The binder covers a surface formed by a strand near the target's N-terminus, one face of a helix, and the C-terminal stretch. That target is an Mth938-like domain-containing protein from Pseudomonadota, and the binder is an 83-residue miniprotein. All structures and binding effects here are computed, not measured.

Target sequence: MLLSPVRALAWQDAPPVDALTVAHLGDLFDLDVQPEFLLVGTGAALRQPPRAFVRELEGRGIGVEVMDSRAAARAWGVLRAEERWIVAALMPLV

Starting binder: SPPRETLTFTAREIRSLPDLVRRRIRRAARRAADGGVVVIRFAPEVSAADRQAVFGIIGDLLLELLNRPGRQPEFEFEPPRPN

The predicted pose of the binder on its target:
Amino acid sequence: MLLSPVRALAWQDAPPVDALTVAHLGDLFDLDVQPEFLLVGTGAALRQPPRAFVRELEGRGIGVEVMDSRAAARAWGVLRAEERWIVAALMPLV
Amino acid sequence: SPPRETLTFTAREIRSLPDLVRRRIRRAARRAADGGVVVIRFAPEVSAADRQAVFGIIGDLLLELLNRPGRQPEFEFEPPRPN
Repeated sequence: MLLSPVRALAWQDAPPVDALTVAHLGDLFDLDVQPEFLLVGTGAALRQPPRAFVRELEGRGIGVEVMDSRAAARAWGVLRAEERWIVAALMPLV
Repeated sequence: SPPRETLTFTAREIRSLPDLVRRRIRRAARRAADGGVVVIRFAPEVSAADRQAVFGIIGDLLLELLNRPGRQPEFEFEPPRPN
């Protein structure tokens, strides 16, 4: 599931966490204002995405917060309720 | 064209009928599972706290969808409100 302040989209080609790249996110960052950070939900358990993925986003001024997908979905709900300008990429639990 | 269903929630529904809000969103999401879109809007009197409650419900629903194989619905959210 790819989430932004304006949309929630099916993530049809979600890769394994250790193969995650910015290209896998499609046009998630195509917003009027750059998001503050990306929430990455890594599935049922916390796993680390590649350093290159995190470094590329940080190089654009976008923070990366990594958690399991249950935690990420809850955090997204809270942050969006506070009108925080953030995006999320949630890997499935199954 | 794929189905597009708009749900507009009032502050009373959110505060007094949260189970109804949850059921309406879940039902709309099921109808939209095959290429459809659920559009979420709020009545003018809805506060930030009321929106927080609905986005909490949406977060829980997204968690349910993450546990299910198959096609996922899409959502459109209310644009940021002007000051």

Each step makes substitutions in the binder's parent sequence, the best design up to that point.

Step 1. Is Gln52Lys + Phe55Tyr + Glu76Arg an upgrade?

Result: Yes, a predicted upgrade, and it becomes the parent sequence. On the binder's third helix, Lys52 still rests against target Ala81, and Tyr55 keeps the ring contacts with target Trp76, Arg80 and Ala81. Arg76, on the third strand, only grazes the target, as glutamate did. Binder Leu65 and Leu66 newly reach target Met1, but no single substitution can take the credit.

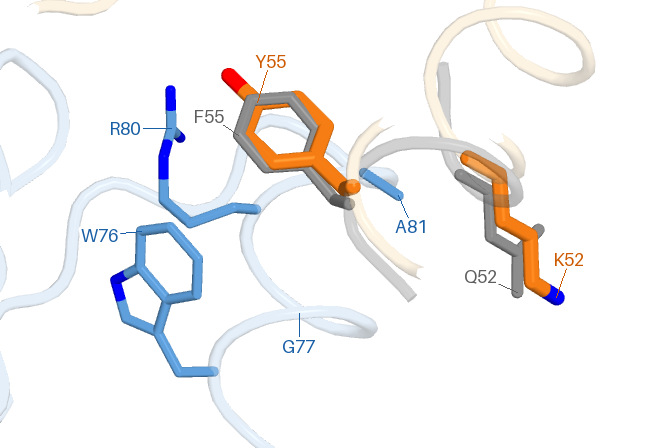
Phe55Tyr and Gln52Lys beside target Trp76, Arg80 and Ala81, with old side chains gray, new ones orange and target residues blue. Each close-up shows one of several predicted models, with close polar atoms joined by dashes; only those that persist from model to model count as bonds in the text.

Step 2. Could Leu63Arg + Phe75Tyr + Phe77Leu weaken the interaction with the target?

Result: Yes, it likely weakens it greatly, and no reliable complex emerges. In the parent sequence, Leu63 lies against target Arg70, while Phe75 and Phe77 form backbone hydrogen bonds with target Ala8 and Val6. Charge repulsion at 63 or the lost ring at 77 could contribute, but the effects cannot be separated.

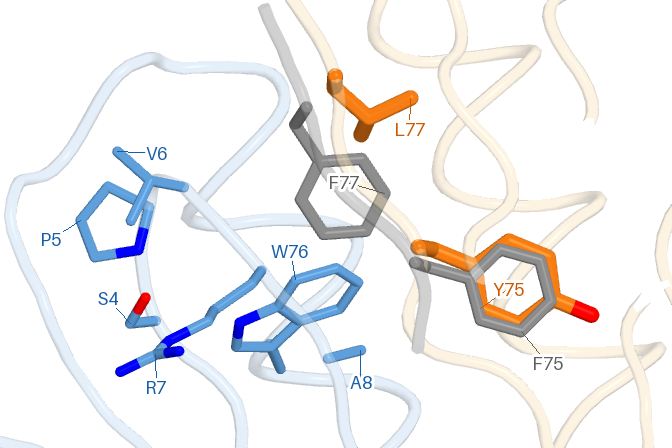
Phe77Leu and Phe75Tyr, overlaid on the earlier design's pose, near target Val6, Arg7, Ala8 and Trp76.

Step 3. Leu63Met: keep or toss, binding-wise?

Result: Either. Predicted binding is about the same, so the parent sequence stays. Methionine trades target Arg70 for Met1, Ser69, Leu90 and Leu93, while binder Leu62 loses touch with target Leu3 and Trp76. Gains and losses may cancel.

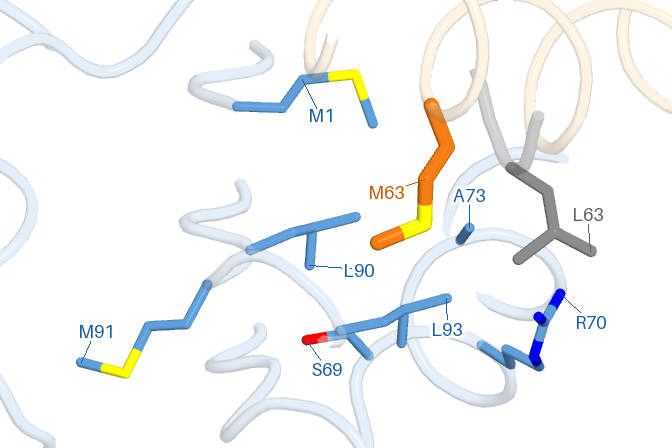
Leu63Met among target Met1, Ser69, Arg70, Leu90 and Leu93.

Step 4. Does Arg76Tyr strengthen how the binder holds onto the target?

Result: No, predicted binding gets weaker. Tyrosine settles against target Arg7, which arginine only brushed, but binder Leu66 loses target Met1. The contacts offer no clear explanation, though they show that an added contact need not help.

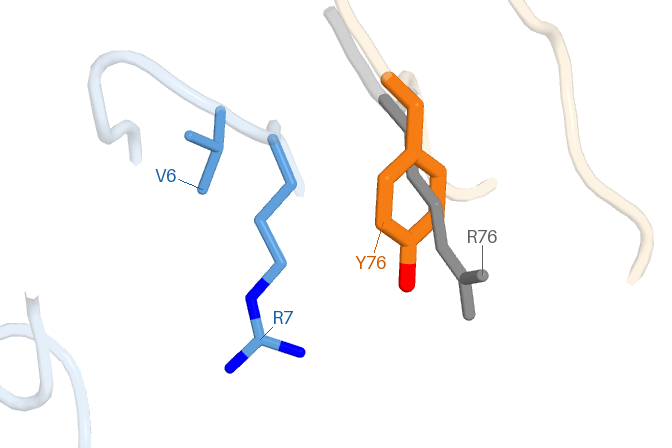
Arg76Tyr next to target Val6 and Arg7.

Step 5. In terms of binding, is Tyr55His + Phe75Tyr an improvement or a regression over the parent sequence?

Result: A large predicted regression, with no dependable placement on the target. Histidine is smaller and more polar than tyrosine and may cover target Trp76, Arg80 and Ala81 poorly. The hydroxyl added at binder position 75, by target Ala8, could also be responsible.

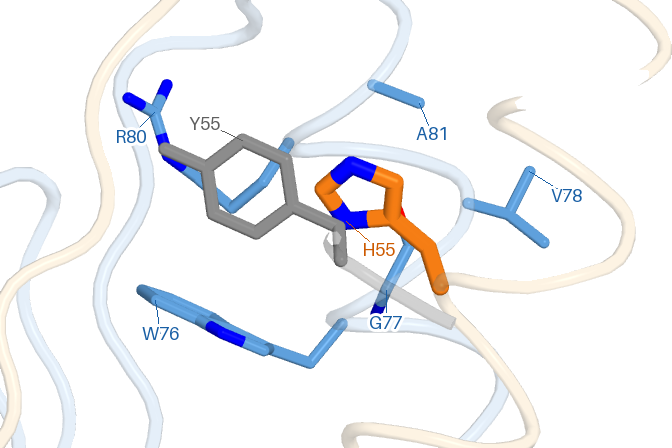
Tyr55His near target Trp76, Arg80 and Ala81.

Step 6. Does the Leu62Asn + Leu65Phe variant bind the target more tightly than the parent sequence?

Result: No; predicted binding is far weaker, and the binding mode is uncertain. Leu62 nestles against target Met1, Leu3 and Trp76, a greasy patch that probably suits polar asparagine badly. Phenylalanine at 65 might also crowd target Met1, which the leucine touches.

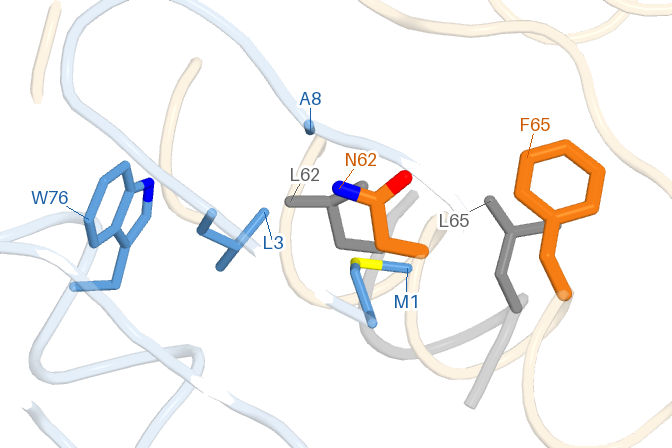
Leu62Asn and Leu65Phe near target Met1, Leu3 and Trp76.

Step 7. Is Pro73Glu + Glu74Asp an upgrade?

Result: No, a steep predicted downgrade that leaves no trustworthy pose. In the parent sequence, Glu74 forms a salt bridge with target Arg7 and leans on target Leu9. Aspartate keeps the charge but may lack the reach. Replacing Pro73, which hardly meets the target, could also loosen the loop leading into the binder's strand.

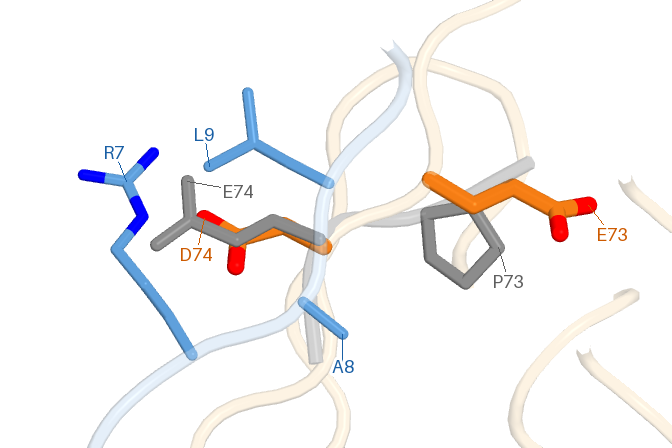
Pro73Glu and Glu74Asp beside target Arg7, Ala8 and Leu9.

Step 8. Could Arg27Ala + Ala32Glu weaken the interaction with the target?

Result: Unlikely; it is predicted to strengthen it, and both substitutions join the parent sequence. These positions on the binder's second helix make no lasting target contact before or after. Binder Pro82 newly meets target Glu83, but the contacts do not really explain the gain.

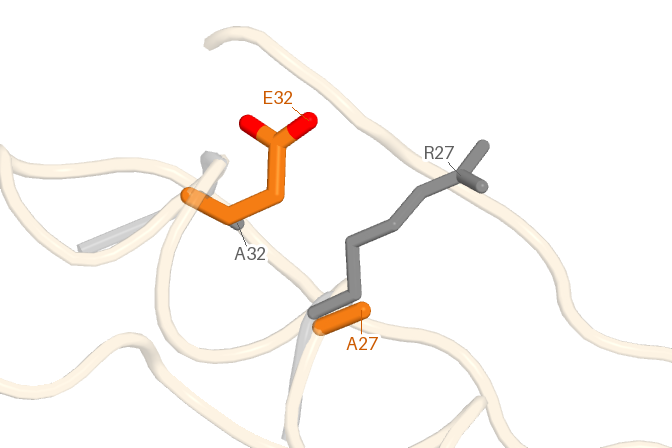
Arg27Ala and Ala32Glu, with no target residue close enough to draw.

Step 9. Ile58Ala: keep or toss, binding-wise?

Result: Toss; predicted binding worsens sharply, and the binder finds no convincing position. Ile58, on the third helix, presses against target Trp76. Alanine probably leaves a gap beside that large ring, and may also undermine the binder's own packing.

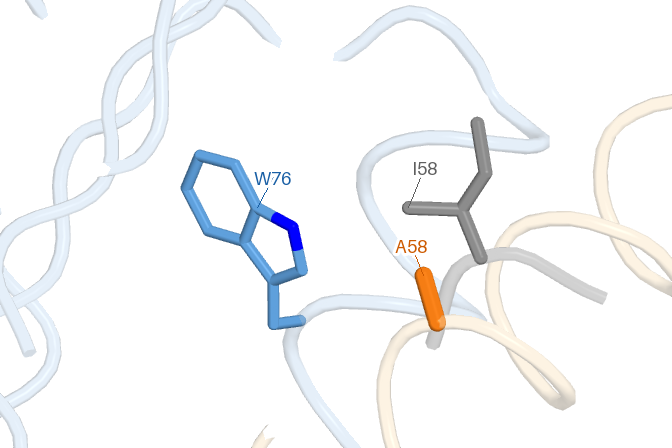
Ile58Ala beside target Trp76.

Step 10. Does Tyr55Phe + Phe77Trp strengthen how the binder holds onto the target?

Result: No, predicted binding gets weaker. Trp77 keeps the old contacts and adds a hydrogen bond to the backbone of target Pro5. Yet Phe55 only skims target Trp76, and binder Ile58 loses it. Since Phe55 packed well in the starting design, the bulkier Trp77 may be displacing the binder's helix.

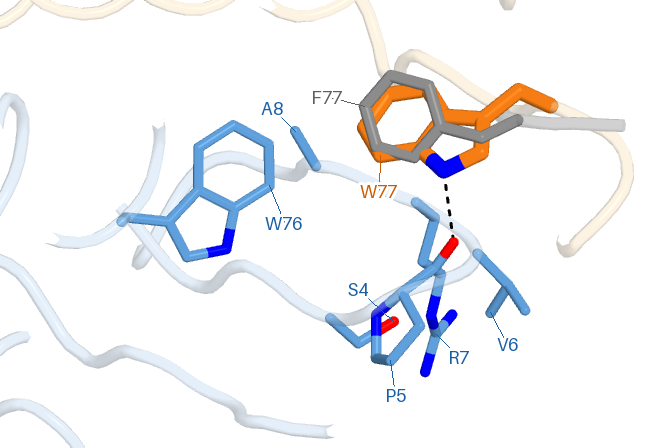
Phe77Trp near target Pro5, Val6, Arg7, Ala8 and Trp76.

Step 11. In terms of binding, is Gly59Ala an improvement or a regression over the parent sequence?

Result: A predicted improvement, carried into the parent sequence. Glycine made no stable contact, whereas the new methyl lightly touches target Ala73 and Arg74, and binder Arg51 now also packs against target Glu83. Alanine favors helices more than glycine does, so it may steady the binder's third helix.

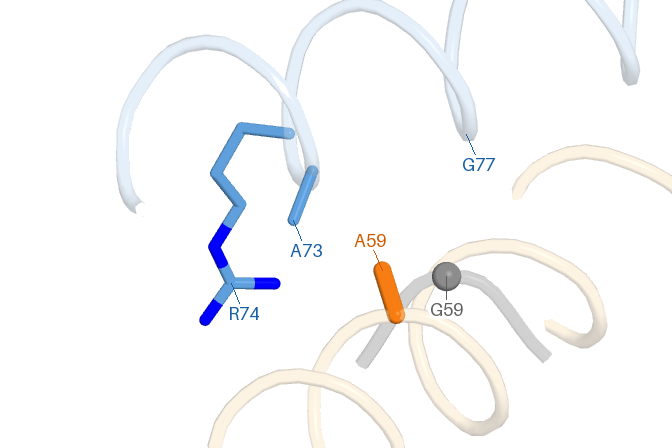
Gly59Ala facing target Ala73, Arg74 and Gly77.

Step 12. Does the Leu66Gly variant bind the target more tightly than the parent sequence?

Result: No; predicted binding is much weaker. Leu66 fits among target Met1, Leu90, Pro92 and Leu93, and its backbone hydrogen bonds to Leu93. Glycine retains only a faint touch on Pro92, probably leaving this hydrophobic site unfilled.

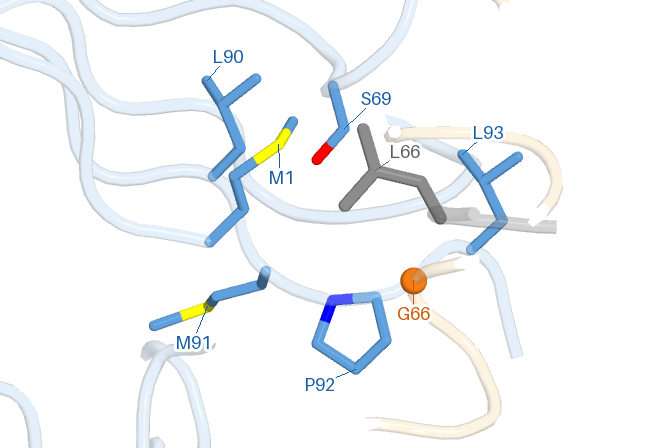
Leu66Gly among target Met1, Leu90, Pro92 and Leu93.

Step 13. Is Arg81Lys an upgrade?

Result: No, more of a sidegrade in the prediction, and it is not adopted. In the binder's tail, arginine lies on target Trp85, while lysine shifts to target Glu83. Neither contact appears decisive.

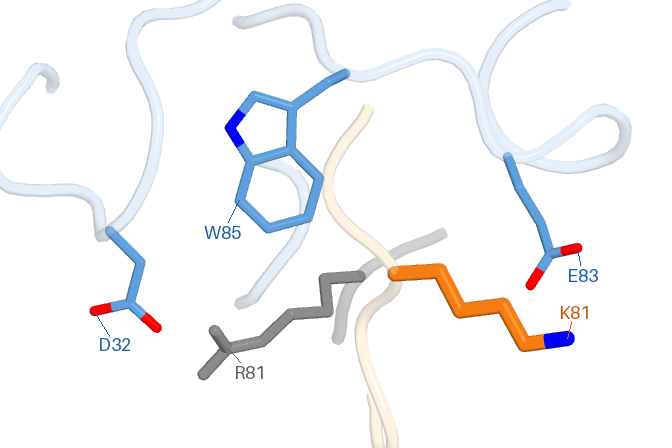
Arg81Lys near target Asp32, Glu83 and Trp85.

Step 14. Could Glu74Arg weaken the interaction with the target?

Result: Yes, it likely weakens it severely. Arginine keeps the contact with target Leu9 but loses target Arg7, which now has the like charge of binder Arg76 close by. Binder Arg51 also loses its salt bridge to target Glu83. Glutamate probably offsets an otherwise positive cluster.

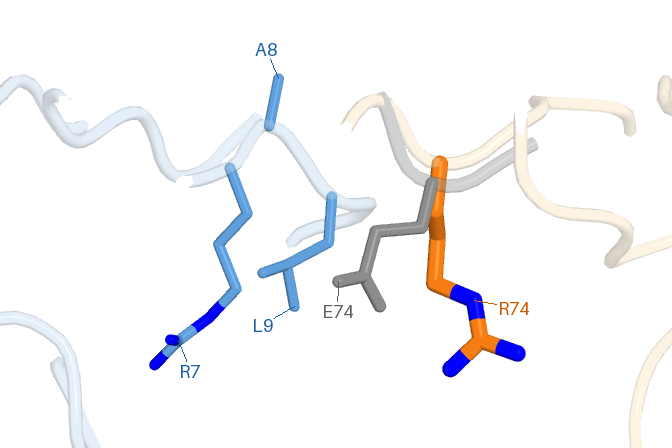
Glu74Arg beside target Arg7, Ala8 and Leu9.

Step 15. Gly56Ser + Arg81Ser: keep or toss, binding-wise?

Result: Either. Predicted binding is essentially unaffected, and the parent sequence stands. Ser56 grazes target Arg74 as glycine did, and Ser81 makes only slight contact with target Glu83 and Trp85. Binder position 81 seems not to need its charge.

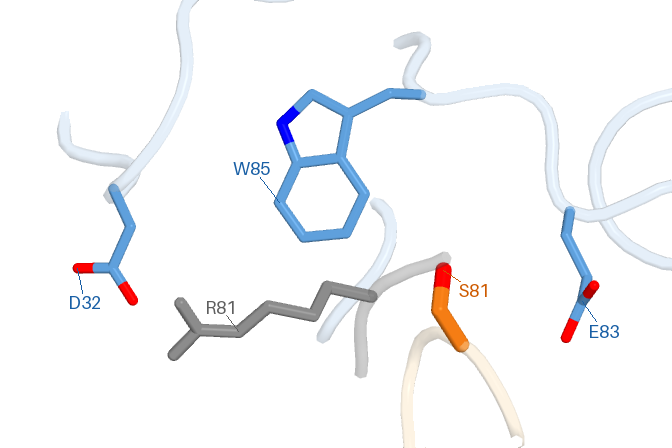
Arg81Ser near target Asp32, Glu83 and Trp85.

Step 16. Does Leu66Ile + Phe75Tyr + Pro80Leu strengthen how the binder holds onto the target?

Result: No, predicted binding gets far weaker. Ile66 still reaches target Met1, Leu90 and Pro92 but loses Leu93 and its backbone hydrogen bond, perhaps because it branches closer to the main chain. Leu80 gives up proline's contact with target Val6. Tyr75 keeps its hold on target Ala8; it appears only in much poorer variants, but never alone, so its role is unresolved.

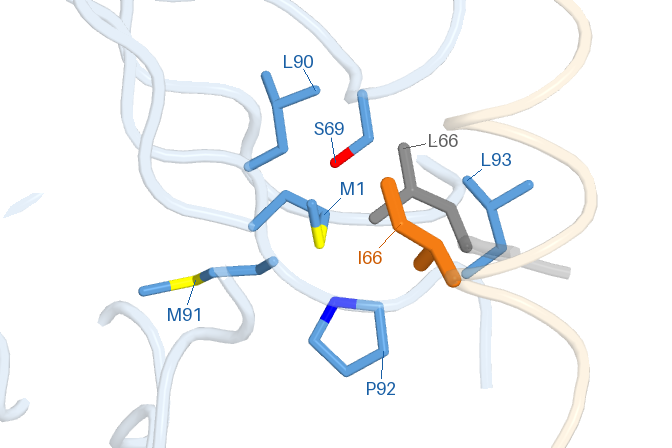
Leu66Ile among target Met1, Leu90, Pro92 and Leu93.

The best design overall comes from step 11 and carries Arg27Ala + Ala32Glu + Gln52Lys + Phe55Tyr + Gly59Ala + Glu76Arg. It is predicted to bind far better than the start, with a confidently modelled interface.

Final binder: SPPRETLTFTAREIRSLPDLVRRRIRAAARREADGGVVVIRFAPEVSAADRKAVYGIIADLLLELLNRPGRQPEFRFEPPRPN

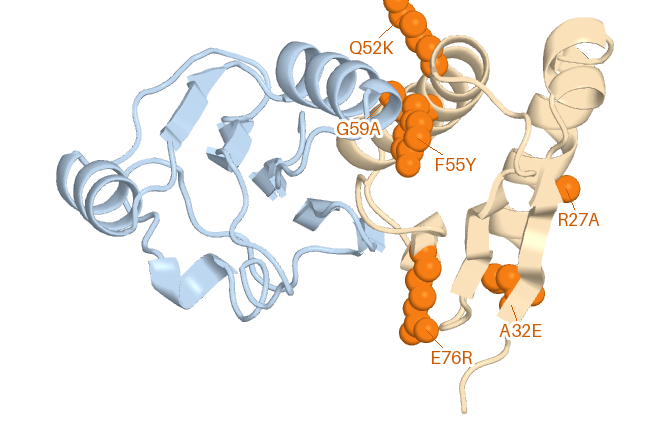
The whole final complex, with the target pale blue, the binder pale orange and side chains that differ from the start as orange spheres.

For this target, the predictions favor a hydrophobic helix face beside a strand that pairs with the target's own. The clearest needs on the binder's helix are a bulky nonpolar Ile58 against target Trp76 and Leu66 against target Met1, Leu90, Pro92 and Leu93, with alanine preferred to glycine at 59. Combined substitutions suggest, less firmly, keeping Leu62 and an aromatic ring such as tyrosine at 55.

Along the binder's strand, the favored design has Phe75 and Phe77 hydrogen bonding through their backbones to target Ala8 and Val6, and acidic Glu74 beside target Arg7. Binder Arg51 and Asp60 add salt bridges to target Glu83 and Arg74, though neither was varied. Binder position 63 accepts methionine, and 81 is forgiving.

The predictions argue against shrinking the binder's hydrophobic anchors, placing a positive charge at 74 or putting tyrosine at 76. They also give no support to enlarging the rings at 75 and 77, though those substitutions were only tried alongside others.